# Shaping a minibinder against a fungal TUDOR domain protein

The target was the hypervirulence associated protein TUDOR domain-containing protein from Cryptococcaceae.

Target sequence: MSAPNKPLQLDPSQIYLQVSHSVSQPPPNPITKTGHQLRYVGQVGELEGEGVWQVIRPDGQVVKRGEEDWTKGEKSVVEEVKKLQGVKGVKVMPEVKQRPKRSEF

Starting binder: GIGDLRRVWADPGKSDREVERFLRRIRRELRRLERRYRGHRRLRRLVRLMLRAIRRLIRDGGRVSPESYLHVVDALKLMEQFRREVRRVLQ

Nothing was measured in a laboratory: every structure was predicted, and every effect was judged from the modelled interface.

## Variant 1

With Y69I, L70F and V73Y, all in the binder's helix 4, the modelled interface deteriorated sharply. Tyr69 had hydrogen-bonded to the target's Gln18 and Lys91 and rested against its Met93, Pro94 and Val96. The binder's Leu70 had met the target's Gln18 and Met93, and its Val73 the target's Val44 and Phe105. The variant could not be placed reliably, perhaps because isoleucine lacks tyrosine's ring and hydroxyl while the new rings crowded a close fit.

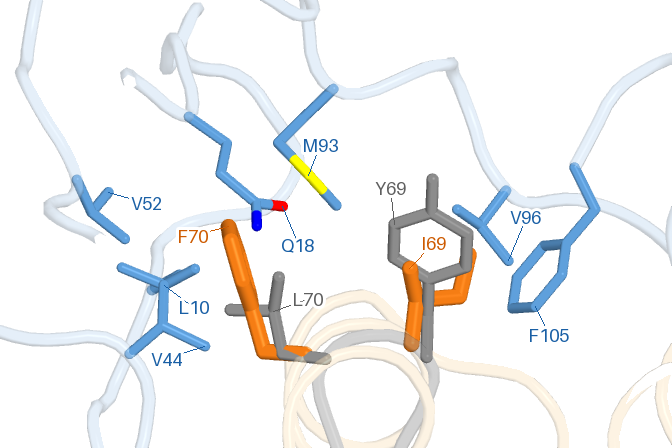
Y69I and L70F near the target's Gln18, Val44 and Met93, with old side chains gray, new ones orange and target residues blue. Each close-up shows one of several predicted models, with close polar atoms joined by dashes; the discussion ignores those that don't recur across predictions.

## Variant 2

D16T and E67Q came out behind in the prediction. In binder helix 2, Asp16 had formed a salt bridge with the target's Arg99, which threonine hardly reached. The backbone hydrogen bond from binder position 67 moved from the target's Leu10 to its Leu8. Loosening the hold on Arg99 was a plausible cost, and the starting binder remained the working design.

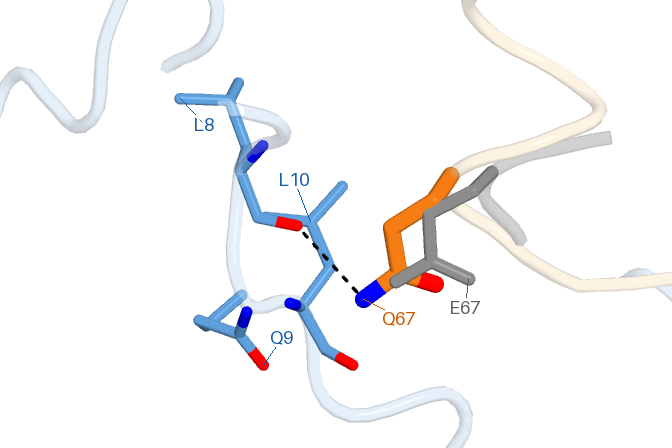
E67Q beside the target's Leu8, Gln9 and Leu10.

## Variant 3

D11I with L70E made a far poorer predicted binder, with no trustworthy docking. The binder's loop residue Asp11 had only grazed the target's Arg99, whereas its Leu70 had lain against the target's Met93. Putting a charge on that greasy surface was the likelier problem, since charged groups resist losing their water.

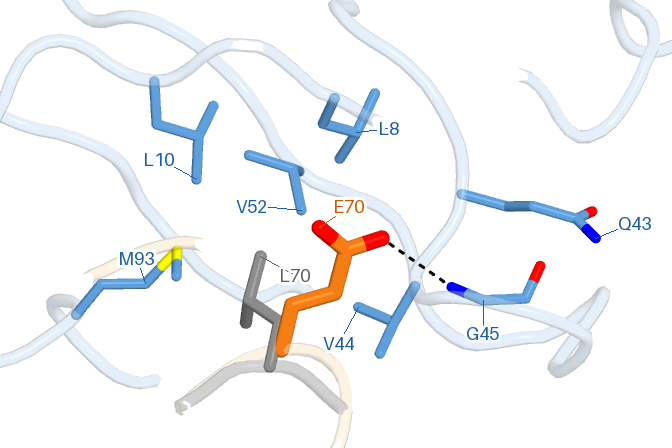
L70E near the target's Leu10, Val44, Val52 and Met93.

## Variant 4

The predicted effect of W9D and Y69V was strongly negative. Trp9, in binder helix 1, had covered the target's Pro100 and Phe105, much as the binder's Tyr69 had covered the target's Met93 and Pro94. Aromatic rings stack well on prolines, and removing both may explain why no convincing complex emerged.

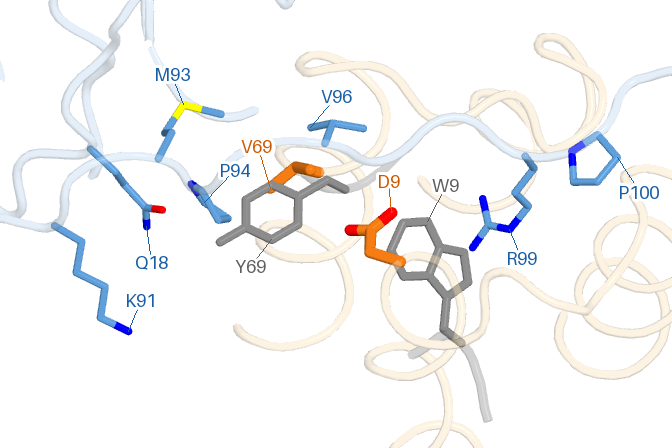
Y69V and W9D with the target's Met93, Pro94, Val96 and Pro100.

## Variant 5

D16W and V73S fell far behind in the prediction, leaving the binder's position uncertain. Tryptophan could not reproduce the salt bridge from the binder's Asp16 to the target's Arg99. Serine offered less nonpolar surface than valine to the target's Val44 and Phe105. Either loss could have mattered.

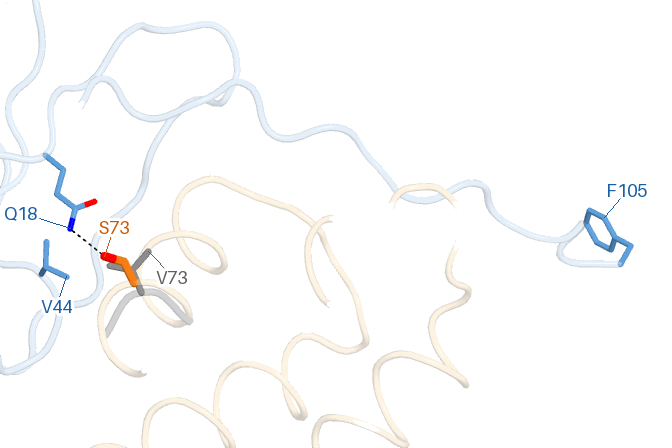
V73S beside the target's Gln18, Val44 and Phe105.

## Variant 6

Under V64E and E67V, the modelled interface deteriorated badly. The binder's loop residue Val64 had leaned on the target's Gln98 and Arg99, and its Glu67 had hydrogen-bonded to the backbone of the target's Leu10. A valine side chain cannot make that bond, but without a dependable model of the complex the cause stayed open.

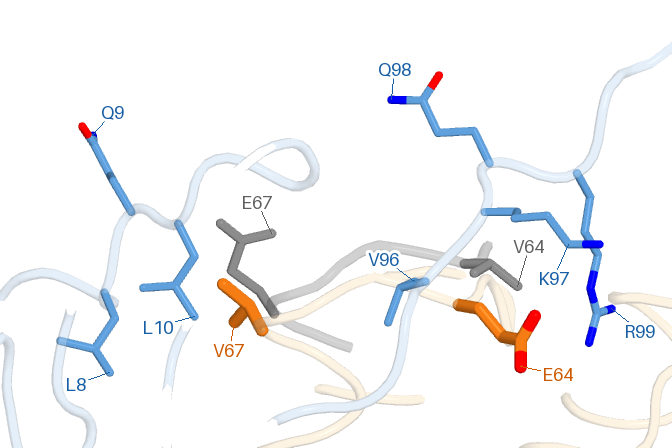
V64E and E67V with the target's Leu10, Gln98 and Arg99.

## Variant 7

L49F plus L70K was a much poorer predicted binder and found no reliable placement. Leu49, in binder helix 3, had touched the target's Glu46. Lysine at binder position 70 fared like glutamate, suggesting that the surface around the target's Met93 disfavored either charge, although neither swap was tested alone.

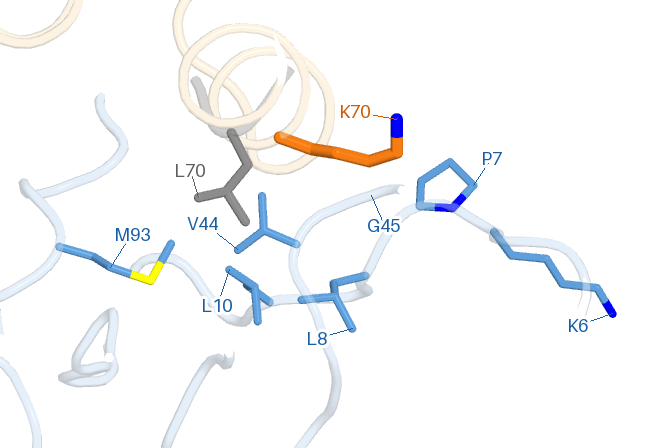
L70K near the target's Leu10, Val44 and Met93.

## Variant 8

V19K and S65R had a negative predicted effect. Val19, in binder helix 2, had supported the target's Arg99, and lysine lost that contact, possibly through repulsion between positive charges. Binder loop position 65 only brushed the target's Val96 with either side chain.

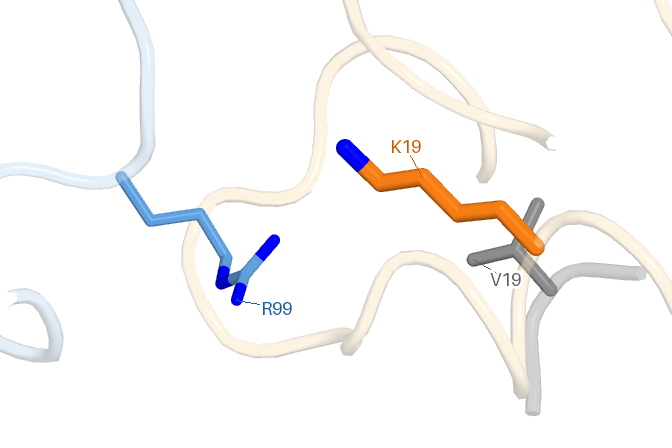
V19K beside the target's Arg99.

## Variant 9

With K14R, D16N and D74Q, the modelled interface improved, and all were carried into the working design. In binder helix 4, Asp74 had touched only the target's Gly45. The longer glutamine also reached the target's Leu47 and hydrogen-bonded to its Glu46, and shedding a negative charge near that glutamate may have helped.

The binder's Asn16 held the target's Arg99 by a hydrogen bond instead of a salt bridge, while binder loop position 14 lost its backbone bond to that arginine. No single swap could be credited.

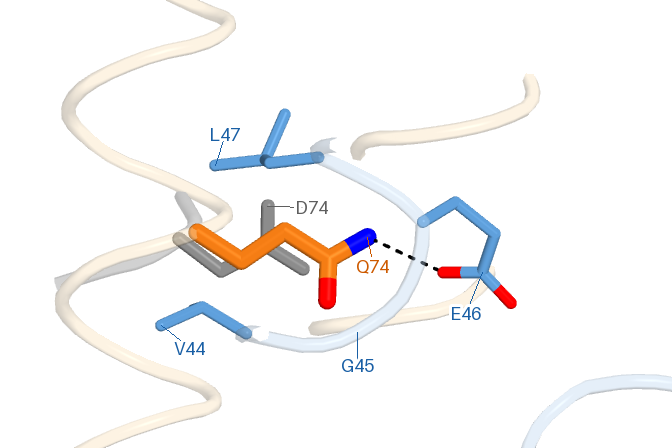
D74Q with the target's Gly45, Glu46 and Leu47.

## Variant 10

R14H, Q74F and K77R came out behind the new working design in the prediction. The binder's Phe74 touched the target's Val44, Leu47 and Glu50 but could not hydrogen-bond to its Glu46. The binder's Arg77 kept lysine's salt bridge to the target's Glu50 yet lost contact with its Leu47. Binder position 14 stayed peripheral, so the helix 4 changes seemed the likelier cause.

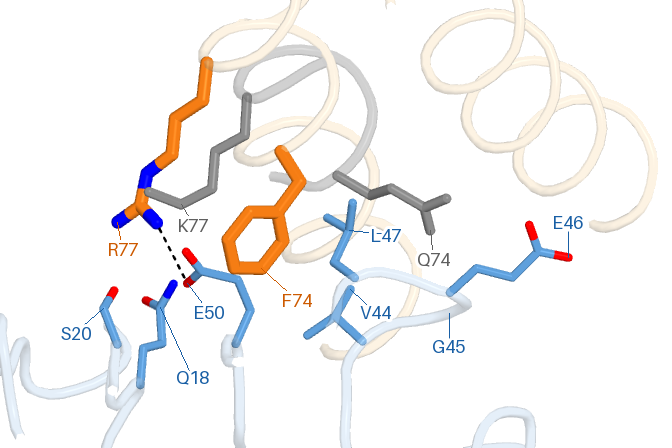
Q74F and K77R with the target's Glu46, Leu47 and Glu50.

## Variant 11

L49Q and V64Q gave a better predicted binder, and both joined the working design. The binder's Gln49 added a hydrogen bond to the target's Glu46. Its Gln64 kept valine's contacts with the target's Val96 and Arg99 and also bonded to the backbone of the target's Lys97. An amide suits such a loop, where backbone groups are available as partners.

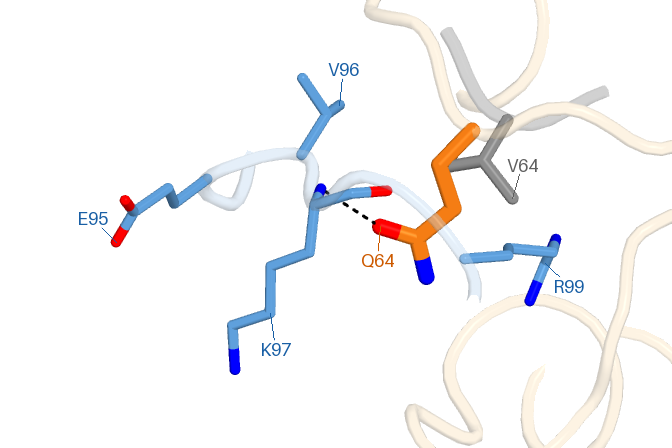
V64Q beside the target's Val96, Lys97 and Arg99.

## Variant 12

For Q64Y, S65W and L70F, the predicted effect was heavily negative. The binder's Tyr64 gave up the bond to the target's Lys97 backbone, and its Trp65 stayed marginal. Its Phe70 kept leucine's contacts, by then the target's Val44, Val52 and Met93, and added the target's Leu10 and Gln18. Meanwhile, the binder's Glu67 lost its bond to that Leu10. The extra bulk may have disturbed the fit despite touching more.

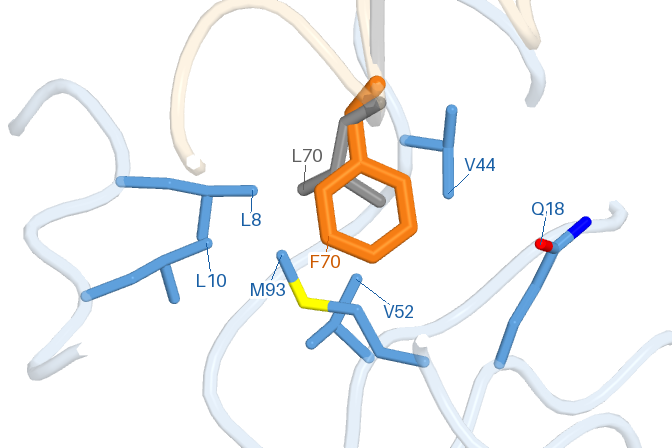
L70F among the target's Leu10, Gln18, Val44, Val52 and Met93.

## Variant 13

The modelled interface deteriorated with D11E and V73I, although each added just one carbon. The binder's Asp11 had by then formed a backbone hydrogen bond with the target's Arg99, which Glu11 lost. The binder's Ile73 kept valine's contact with the target's Val44 but not with its Gln18. The bond from the binder's Gln64 to the target's Lys97 also vanished, suggesting little tolerance for altered geometry.

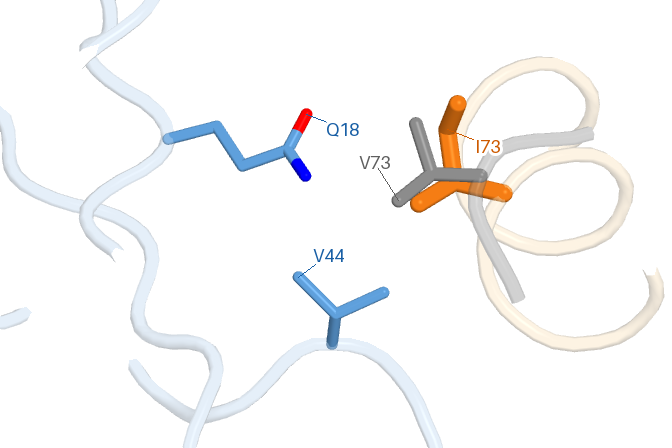
V73I beside the target's Gln18 and Val44.

## Variant 14

R14Q with R63E was a poorer predicted binder. Both arginines sat in binder loops and had merely skimmed the target's Arg99. Gln14 still did, while Glu63 made no lasting contact. The binder's Trp9 lost the target's Pro94, and its Gln64 lost the target's Val96 and Lys97, so the effect may have been indirect.

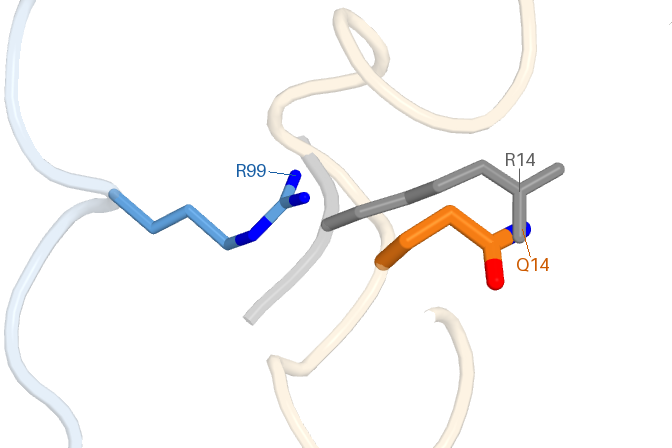
R14Q near the target's Arg99.

## Variant 15

L23Y and Q49A came out ahead in the prediction and entered the working design. In binder helix 2, Tyr23 just reached the target's Arg99, where leucine had made no regular contact. The binder's Ala49 gave up glutamine's hydrogen bond to the target's Glu46, so that bond appeared dispensable. The binder's Glu67 gained contact with the target's Gln9, but the contacts did not clearly explain the improvement.

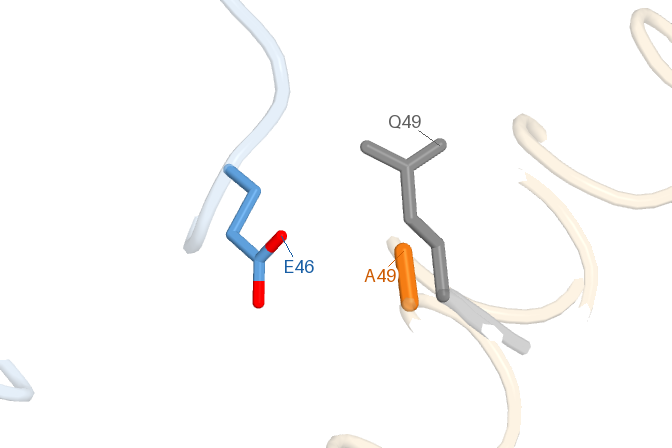
Q49A beside the target's Glu46.

## Variant 16

H40Y and A75I left the prediction essentially unchanged and were not kept. Neither binder position, one in a loop and one in helix 4, engaged the target before or after.

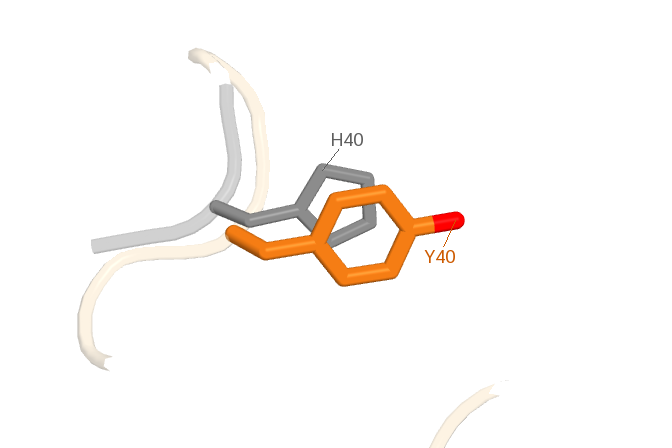
H40Y, with no target residue close enough to draw.

## Variant 17

The predicted effect of R6H with A75I was about neutral. Histidine removed a like-charge approach between Arg6, in binder helix 1, and the target's Lys91, while binder position 75 again stayed out of contact. That repulsion apparently cost little, and the working design stood.

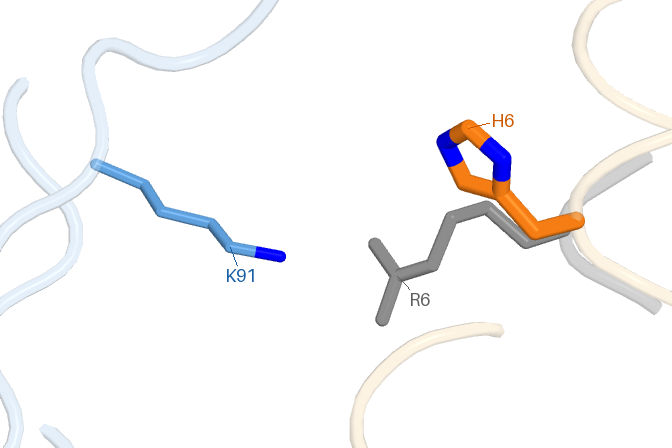
R6H near the target's Lys91.

## Variant 18

R6K and R56N finished roughly level in the prediction and were not adopted. The binder's Lys6 kept a positive charge near the target's Lys91. In binder helix 3, Asn56 lost only arginine's faint contact with the target's Glu46.

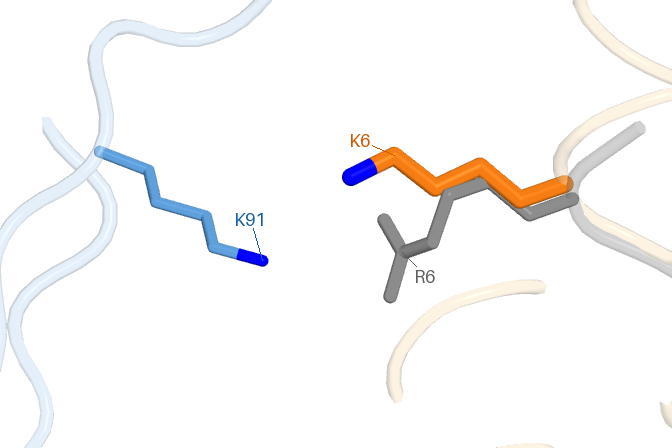
R6K near the target's Lys91.

## Variant 19

With A10S, I26V and G39R, the modelled interface held steady. None of these binder positions, in helix 1, helix 2 and a loop respectively, had a persistent target partner with either side chain. The swaps were left out.

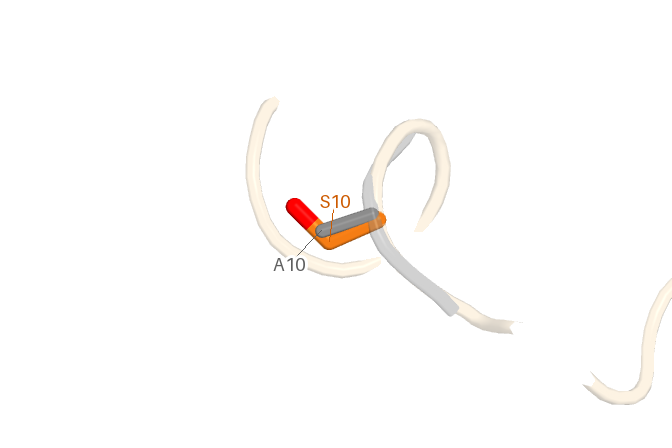
A10S, with no target residue close enough to draw.

## The resulting design and what the target wants

Variant 15 was the best overall, a far better predicted binder than the start, with a confidently modelled interface. It carried K14R, D16N, L23Y, L49A, V64Q and D74Q.

Final binder: GIGDLRRVWADPGRSNREVERFYRRIRRELRRLERRYRGHRRLRRLVRAMLRAIRRLIRDGGRQSPESYLHVVQALKLMEQFRREVRRVLQ

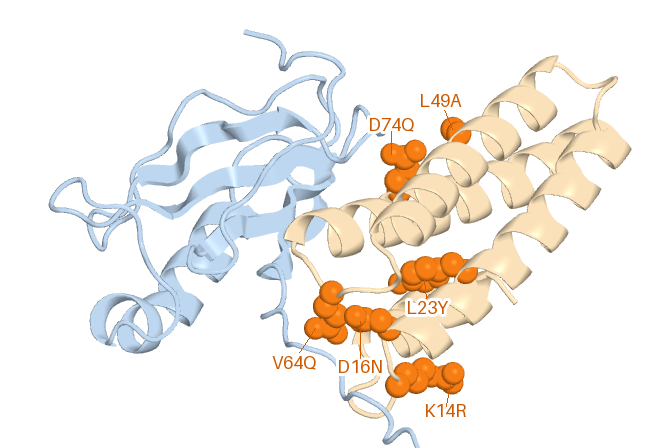
The final complex, with the target pale blue, the binder pale orange and side chains that differ from the start as orange spheres.

Because swaps always came in groups, preferences at single positions remained inferences. The predictions favored a closely fitted binder helix 4: Pro66 against the target's Leu10, Pro12 and Val96; Tyr69 for its Gln18, Met93 and Pro94; Leu70 on its Val44, Val52 and Met93; and a compact Val73 by its Gln18 and Val44. The binder's Trp9 supplied another ring beside the target's Pro94.

Around that core, they favored well-placed polar groups. The binder's Gln64, Glu67 and Gln74 bonded to the target backbone at Lys97, Leu10 and Glu46, respectively. Its Arg52 and Lys77 paired with the target's Glu46 and Glu50. The target's Arg99 was cradled by the binder's Asn16 and Val19 and by backbone bonds from its Trp9, Asp11 and Gly62. A small side chain sufficed at binder position 49.

The predictions disfavored variants that removed the rings at binder positions 9 or 69, put charge or an aromatic ring at 70, replaced the valine at 73, or placed lysine at 19 beside the target's Arg99.